# Side-chain swaps in a minibinder against an archaeal DJ-1/PfpI protein

A tryptophan near the start of a target helix is the landmark of this site, and both helices of the starting binder lean on its ring. The target is a DJ-1/PfpI domain-containing protein from an unclassified Candidatus Bathyarchaeota, and the sequence shown may be a single domain of it. All structures and outcomes here are model predictions, and none comes from an experiment.

Target: MSSKKVVFVIAPEGFNDYELLHPKAILEDEGFEVTVASTIVGRCRGMRGAEVESEITLEEIDPSEYDGIVAVGGPGALKYLSDNRSLINLFKRFNELGKIVSAIGRARHALHNAGLFGTNFSWGPEVEVNGNVIAARPPATTPGWTSKRFGHLLVKHLRSSRGG

Starting binder, 73 residues: MKYRFRFEFESEDGKEFVLESIDTPAKLSSKLFRFAERIVESGVLSPKDQKRFIKKVEKKLDKLLILMIKENR

Predicted complex (target, then binder):
Amino acid sequence: MSSKKVVFVIAPEGFNDYELLHPKAILEDEGFEVTVASTIVGRCRGMRGAEVESEITLEEIDPSEYDGIVAVGGPGALKYLSDNRSLINLFKRFNELGKIVSAIGRARHALHNAGLFGTNFSWGPEVEVNGNVIAARPPATTPGWTSKRFGHLLVKHLRSSRGG
Amino acid sequence: MKYRFRFEFESEDGKEFVLESIDTPAKLSSKLFRFAERIVESGVLSPKDQKRFIKKVEKKLDKLLILMIKENR
Repeated sequence: MSSKKVVFVIAPEGFNDYELLHPKAILEDEGFEVTVASTIVGRCRGMRGAEVESEITLEEIDPSEYDGIVAVGGPGALKYLSDNRSLINLFKRFNELGKIVSAIGRARHALHNAGLFGTNFSWGPEVEVNGNVIAARPPATTPGWTSKRFGHLLVKHLRSSRGG
Repeated sequence: MKYRFRFEFESEDGKEFVLESIDTPAKLSSKLFRFAERIVESGVLSPKDQKRFIKKVEKKLDKLLILMIKENR
């Protein structure tokens, strides 16, 4: 049985720890291989103090090697990811391949800039699925709850993809 | 590292919900969420109690996240 592979994209600083650590732990517990990518290789720091090593840069992500891409929010996502051309092009490429394309929190701006998410960031459901595109908007009052829901939604849809 | 964990909640009409476990923070977080999701999906809580319940669950998820952060440093 081949394992599914997922790449998480985080800002080098200011990523949202809930939005990374909860879904990543859920995917790993379910047997997925998780790679962490950023604008740099090396130590990235979350807004709540997590230190996580990025293994590759965005430019080093080969879409053919992964079953899904997940962009993590936080204030760093606005600064480093939302208008990042490499990430926007990766989202478009994963979508063209029919693979899982997803973003949580402030990283949804990059989905929007890739043409895969609408303009209404403040209303609608906390978690959304539209074909292969999965988005989550954690409320300020329940960031952990919604991050957990997002993680389980990722597992569900990754398991139903043809590459499995 | 495993931690002794207890979560409890009492509705306004006196229903009690208790989860106790010993496990790693990541596993405890998963167990708590599944326990809570089943209660919410059952419809047993009034809308007011459900908001209080989810808020209490969120506080515990935050504490577990802090422990997960410490283990990743």

That tryptophan is the target's Trp145, met by binder Phe33, Ala36 and Val40 from helix 1 and Ile54 and Val57 from helix 2. Helix 2 continues past target Tyr18 and Leu21 toward Arg48 and Ala50. Each mutant carries one swap in the binder and is compared with the template, the best design so far.

## Mutant 1: p.Glu58Gln

Binder Glu58, in helix 2, rests against target Thr142, Pro143 and Gly144 and hydrogen-bonds to the backbone of Gly144 and Trp145. With glutamine, predicted affinity is far lower, and the model cannot place the binder reliably. Backbone NH groups are left exposed where a helix begins, so the charged carboxylate probably caps this target helix better than a neutral amide can.

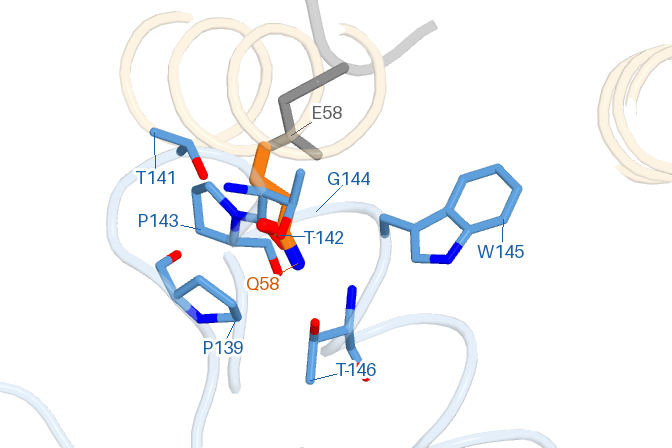
The p.Glu58Gln mutant laid onto the template's pose near target Thr142 to Trp145, with the old side chain gray, the new one orange and target residues blue. These views use one predicted model apiece and draw its polar contacts as dashes; the text follows the consensus of the predictions, so the two can differ.

## Mutant 2: p.Leu65Tyr

Further along helix 2, Leu65 sits among target Asp17, Tyr18, Leu21 and His22. The tyrosine mutant is predicted to bind much worse. No dependable arrangement of the complex emerges, perhaps because a long, rigid ring does not fit where leucine does.

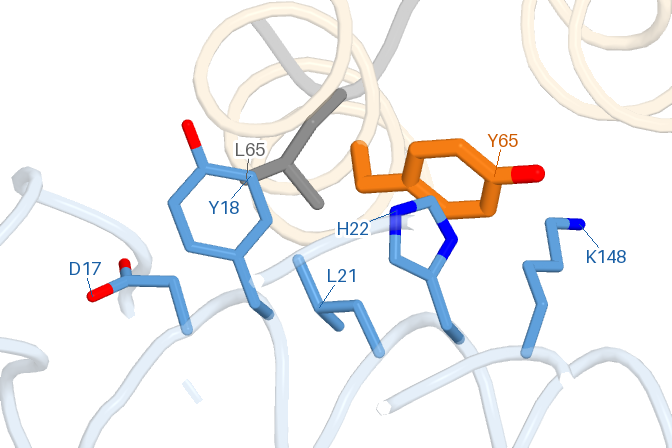
The p.Leu65Tyr mutant overlaid on the template's pose, with target Asp17, Tyr18, Leu21 and His22.

## Mutant 3: p.Ile69Leu

One helical turn later, Ile69 touches target Asp17, Arg48 and Ala50. The calculation strongly disfavors its isomer, leucine. Leu69 keeps Ala50 but trades Asp17 and Arg48 for Leu21, while binder Met68 loses its own contact with Leu21. Moving the branch point seems to redirect the side chain and disturb its neighbor. The starting design remains the template.

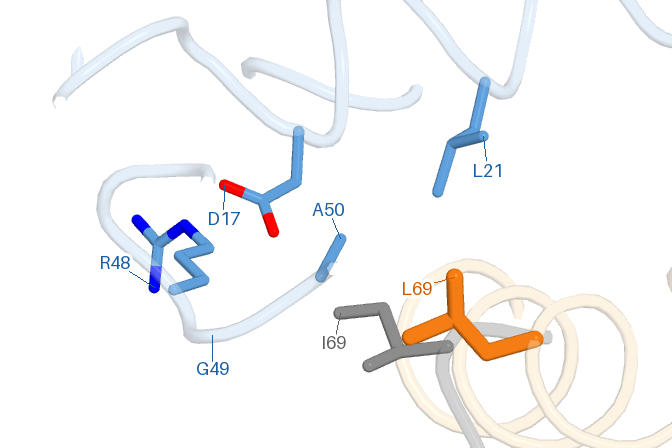
The p.Ile69Leu swap beside target Asp17, Leu21, Arg48 and Ala50.

## Mutant 4: p.Asn72Thr

Asn72, at the end of helix 2, only grazes target Leu21 and Glu51. Predicted binding is much stronger with threonine. Thr72 lies against Glu51 and hydrogen-bonds to its backbone, and binder Ile69 and Arg73 both gain contact with target Gly49. A short side chain bearing a hydroxyl likely lets the helix end settle against this target strand. This mutant becomes the template.

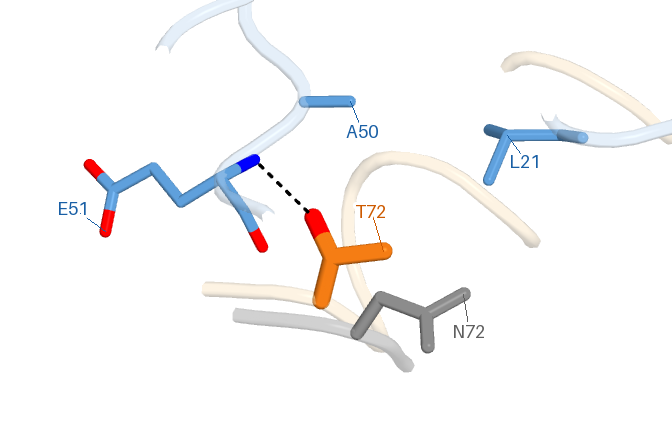
The p.Asn72Thr swap with target Leu21, Ala50 and Glu51.

## Mutant 5: p.Glu58Gln

This swap is now made in the template carrying Thr72, where Glu58 still contacts target Thr142 through Trp145. The modelled interaction gets far weaker, and the binder's position is again uncertain. The added contacts at the helix end evidently cannot make up for the missing carboxylate.

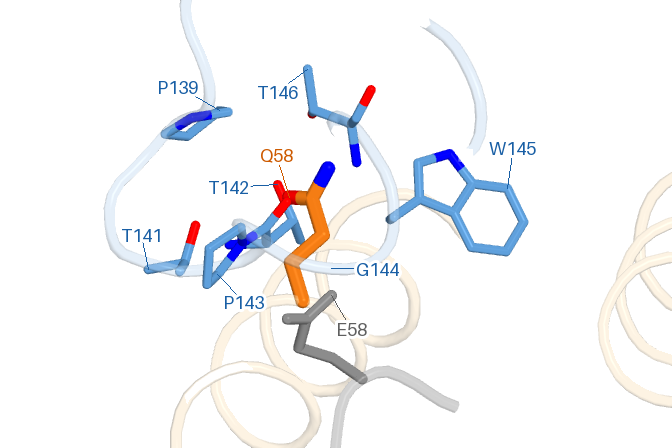
The p.Glu58Gln mutant superimposed on the template's pose, around target Thr142, Pro143, Gly144 and Trp145.

## Mutant 6: p.Leu65Tyr

In the same template, tyrosine replaces the leucine lodged against target Asp17, Tyr18, Leu21 and His22. Predicted affinity is much lower. No trustworthy pose results with either residue at 72, which suggests that the difficulty is local to position 65.

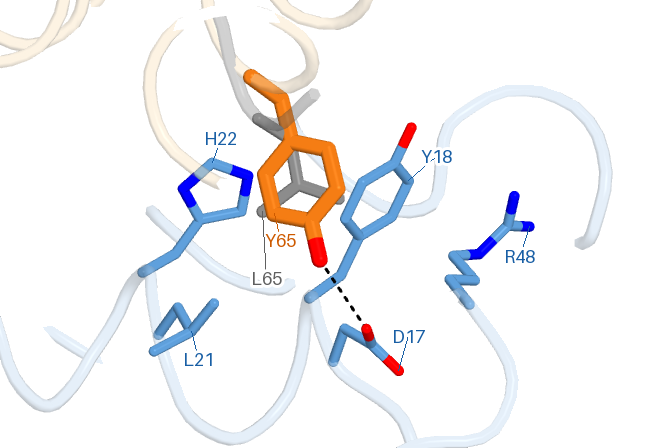
The p.Leu65Tyr swap among target Asp17, Tyr18, Leu21, His22 and Arg48.

## Mutant 7: p.Leu65Trp

Tryptophan now takes leucine's place against the target patch around Tyr18 and Leu21. It is heavily disfavored by the calculation, which settles on no clear docking. Tryptophan is largely nonpolar, so hydrophobicity alone appears insufficient, and its bulk may hold the helix off the surface.

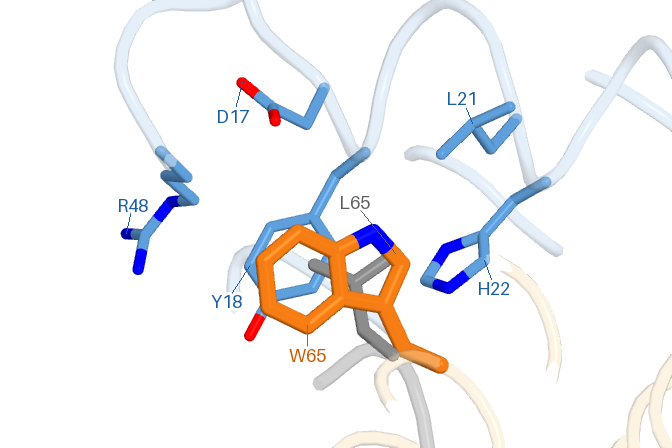
The p.Leu65Trp swap with target Asp17, Tyr18, Leu21, His22 and Arg48.

## Mutant 8: p.Val57Thr

Val57, in helix 2, leans on target Trp145. With threonine, predicted binding is about the same. Thr57 keeps the contact, probably because it has nearly valine's shape and retains a methyl group. The template keeps valine.

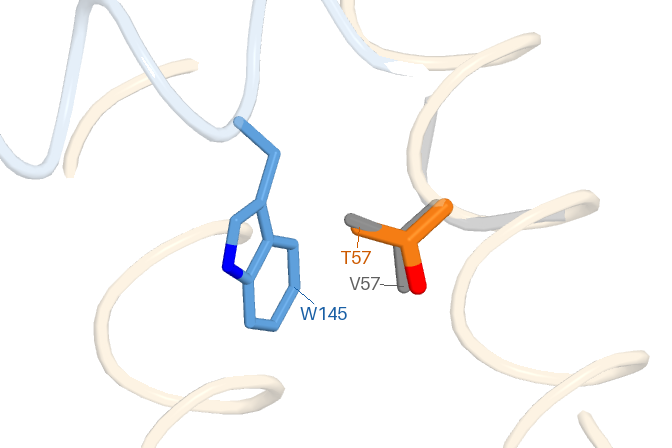
The p.Val57Thr swap next to target Trp145.

## Mutant 9: p.Leu65Glu

Here a charged side chain replaces the leucine that touches target Asp17, Tyr18, Leu21 and His22. The mutant is predicted to bind far worse, and its placement is unreliable. Burying a carboxylate is costly, and Asp17 may repel it. Together with the aromatic swaps, this suggests a site that needs both moderate size and nonpolar character.

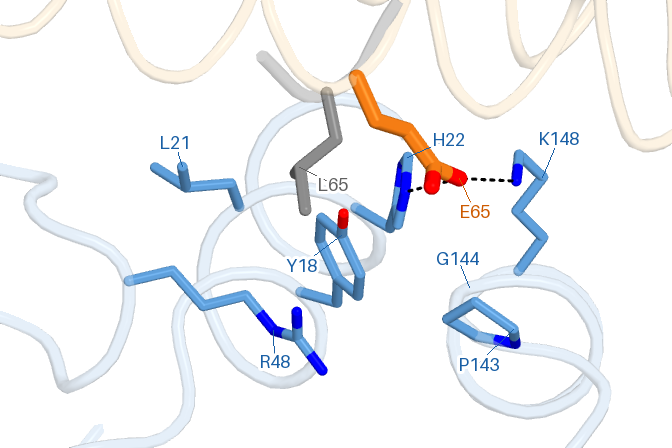
The p.Leu65Glu swap near target Tyr18, Leu21, His22, Arg48 and Lys148.

## Mutant 10: p.Thr72Arg

Thr72 contacts target Glu51 and hydrogen-bonds to its backbone. The modelled interaction gets much weaker with arginine. Arg72 forms no salt bridge with Glu51 and instead lies on target Leu21, close to the like charge of target Lys24. Binder Arg73 also stops resting on Gly49 and Glu51. Repulsion and a loosened helix end probably both contribute, and Thr72 stays.

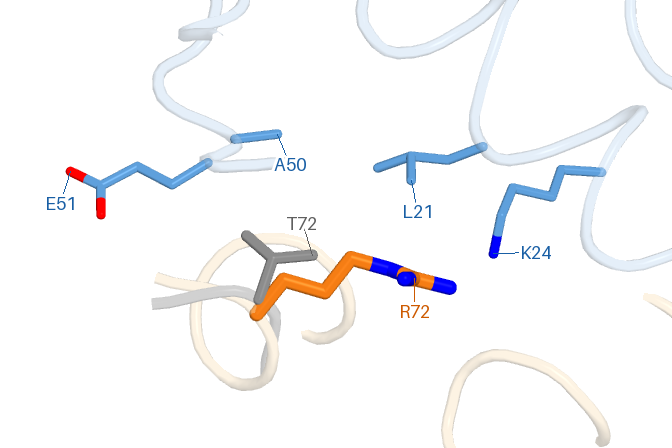
The p.Thr72Arg swap with target Leu21, Lys24, Ala50 and Glu51.

## Mutant 11: p.Arg73His

Arg73, the binder's last residue, lies just beyond helix 2, touching target Gly49 and Glu51 and hydrogen-bonding to the Gly49 backbone. Histidine leaves predicted affinity essentially unchanged. His73 keeps that bond and the Glu51 contact, adds a hydrogen bond to Glu51, and no longer rests on Gly49. These changes may offset each other, and the swap is not kept.

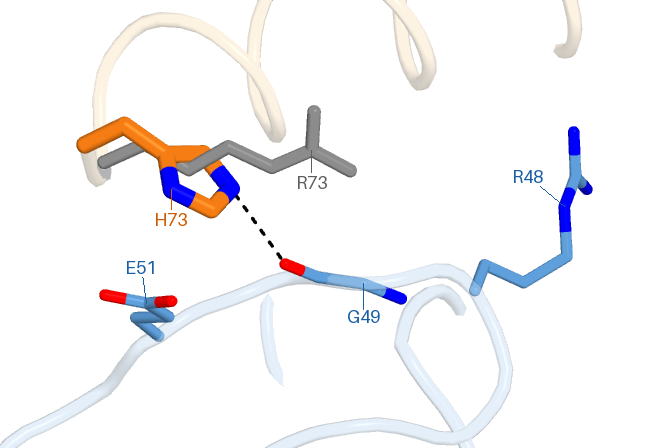
The p.Arg73His swap beside target Arg48, Gly49 and Glu51.

## Mutant 12: p.Phe33Asn

In helix 1, Phe33 nestles among target Trp145, Lys148, Arg149 and His152. Predicted binding is far weaker with asparagine, and the complex has no well-defined geometry. A small amide probably cannot cover the rings and long side-chain stems that line this surface.

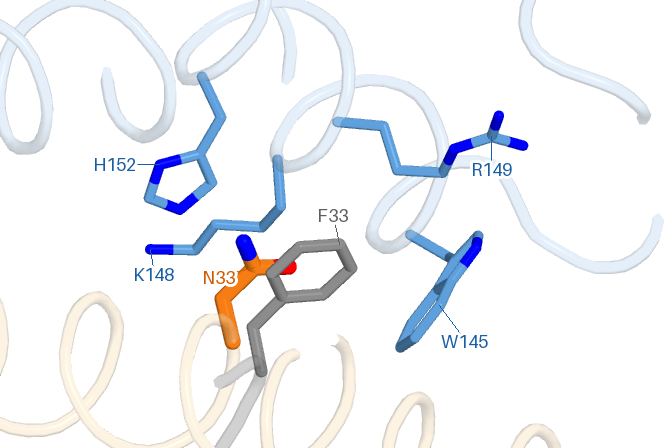
The p.Phe33Asn swap with target Trp145, Lys148, Arg149 and His152.

## Mutant 13: p.Phe33Arg

Arginine is a longer substitute for the ring that sits between target Trp145 and His152. The calculation disfavors it by a wide margin and finds no convincing pose. Like asparagine, it removes the aromatic surface, the likely shared cause. It would also bring positive charge near target Lys148 and Arg149.

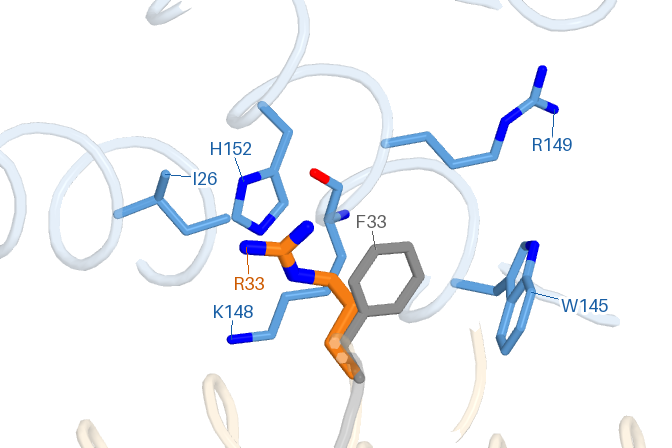
The p.Phe33Arg mutant laid onto the template's pose, near target Trp145, Lys148, Arg149 and His152.

## Mutant 14: p.Ala26Asp

Ala26, in helix 1, makes only glancing contact with target Ala25 and Lys148. With aspartate, predicted affinity is far lower, and the binder cannot be placed with confidence. So light a contact does not explain the result, though crowding or repulsion from nearby target Asp29 is possible.

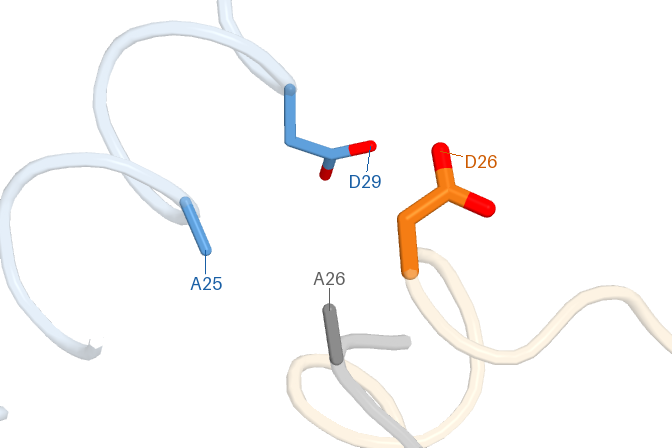
The p.Ala26Asp mutant overlaid on the template's pose, with target Ala25 and Asp29.

## Mutant 15: p.Arg73Gln

Glutamine replaces the terminal arginine that meets target Gly49 and Glu51. The calculation has no real preference between them. Gln73 retains the hydrogen bond to the Gly49 backbone and the contact with Glu51. All three residues tried here make that bond, and positive charge seems dispensable. Arg73 remains in the template.

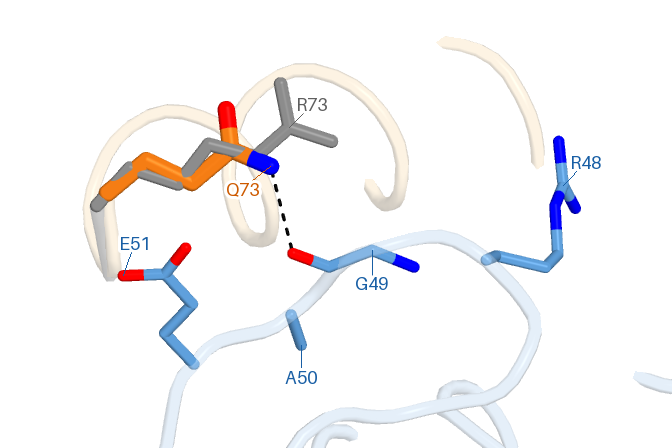
The p.Arg73Gln swap alongside target Arg48, Gly49, Ala50 and Glu51.

## Mutant 16: p.Ile66Pro

Ile66, within helix 2, just brushes target Arg48. The proline mutant is predicted to bind much worse and has no reliable docked position. Proline lacks the backbone NH that a helix needs, so it likely distorts the segment presenting binder Leu65 and Ile69.

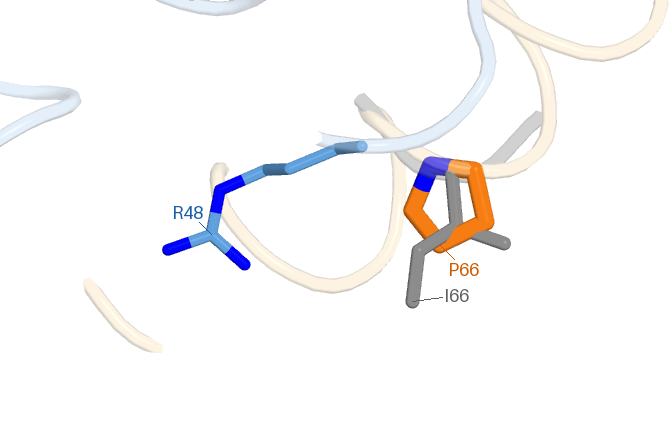
The p.Ile66Pro swap near target Arg48.

## Mutant 17: p.Ser30Asn

Ser30, in helix 1, scarcely reaches target Ile26 and Lys148. Predicted affinity is higher with asparagine. Asn30 rests on target Ala25 and Ile26 and hydrogen-bonds to Asp29, Lys148 and the Ala25 backbone. Its amide extends further than serine's hydroxyl and offers a separate donor and acceptor, which plausibly suits this mix of partners. The mutant, carrying both Asn30 and Thr72, becomes the template.

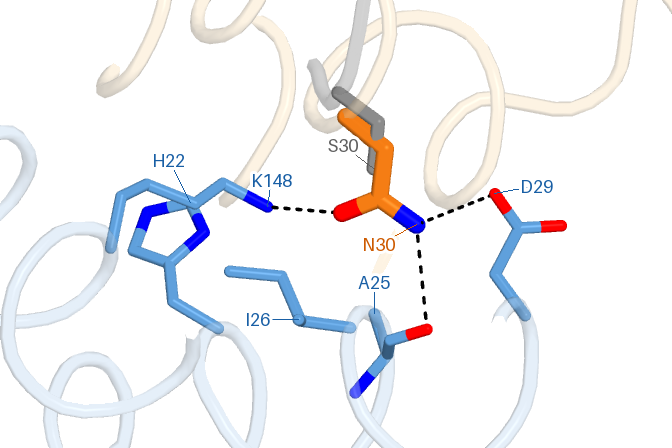
The p.Ser30Asn swap among target Ala25, Ile26, Asp29 and Lys148.

## Mutant 18: p.Lys60Asp

Lys60 is in helix 2 and has no lasting contact with the target. Reversing its charge leaves the modelled interaction about as strong as before. Asp60 also stays clear of the target, which probably explains the tolerance. The template is unchanged.

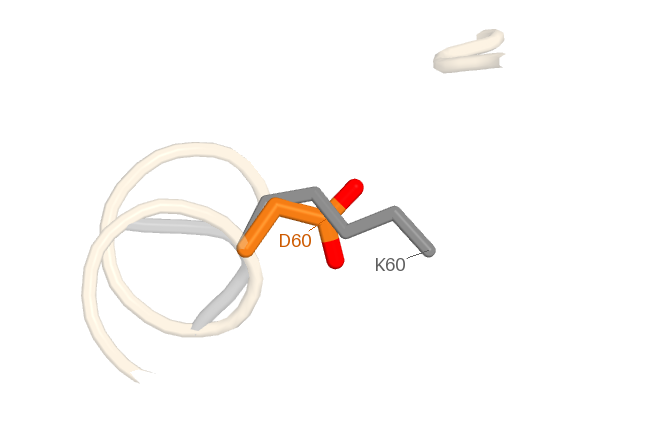
The p.Lys60Asp swap, with no target residue close enough to be drawn.

## Mutant 19: p.Glu58Met

Methionine replaces the glutamate that lies along target Thr142 and Pro143 and bonds to the backbone of Gly144 and Trp145. Predicted binding is far weaker, with no credible pose. Methionine has similar reach but is a poor hydrogen-bond acceptor. As with glutamine, losing the charged helix cap is the likely cause, and Glu58 stays.

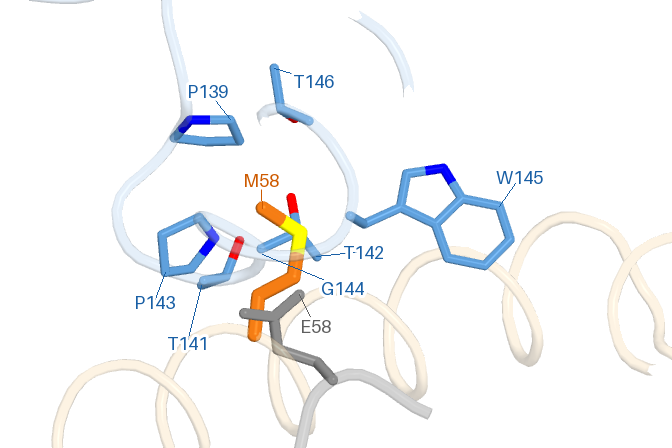
The p.Glu58Met mutant superimposed on the template's pose, around target Thr142 to Trp145.

## The resulting design

The best design carries p.Asn72Thr and p.Ser30Asn. It is predicted to bind far better than the start, and its interface is modelled with confidence. Both swaps turn a marginal contact into one that hydrogen-bonds to the target's backbone.

Final binder: MKYRFRFEFESEDGKEFVLESIDTPAKLSNKLFRFAERIVESGVLSPKDQKRFIKKVEKKLDKLLILMIKETR

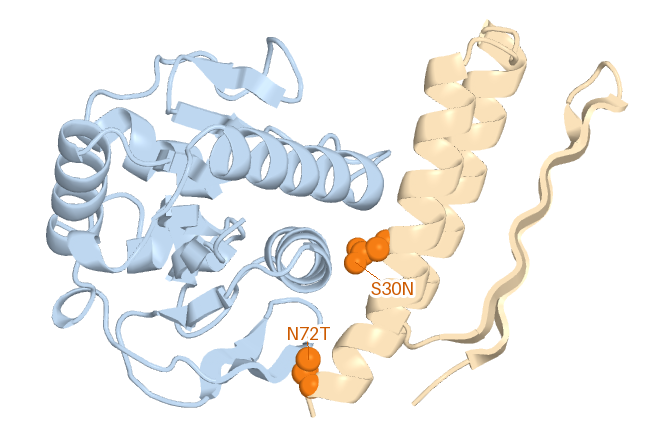
The whole final complex, with the target pale blue, the binder pale orange and the side chains that differ from the start as orange spheres.

## What the predictions favor at this site

Around target Trp145, the predictions favor an aromatic ring at binder position 33 and glutamate at 58, facing the exposed backbone at the start of the target helix. On the Tyr18 and Leu21 patch they favor compact aliphatic side chains of a particular shape: leucine at 65 and isoleucine at 69.

At the edges, they favor short, neutral hydrogen-bonding residues: Asn30 between target Ala25, Asp29 and Lys148, and Thr72 against the Glu51 backbone. The modelled interface also has salt bridges from binder Lys27 and Arg34 to target Asp29 and from binder Asp62 to target Arg48, though no swap tests them. Positions 57, 60 and 73 tolerate the swaps tried.

The calculation argues against glutamine or methionine at 58, polar residues at 33, aromatic or acidic residues at 65, and leucine at 69. It also disfavors arginine at 72, aspartate at 26 and proline at 66, inside helix 2.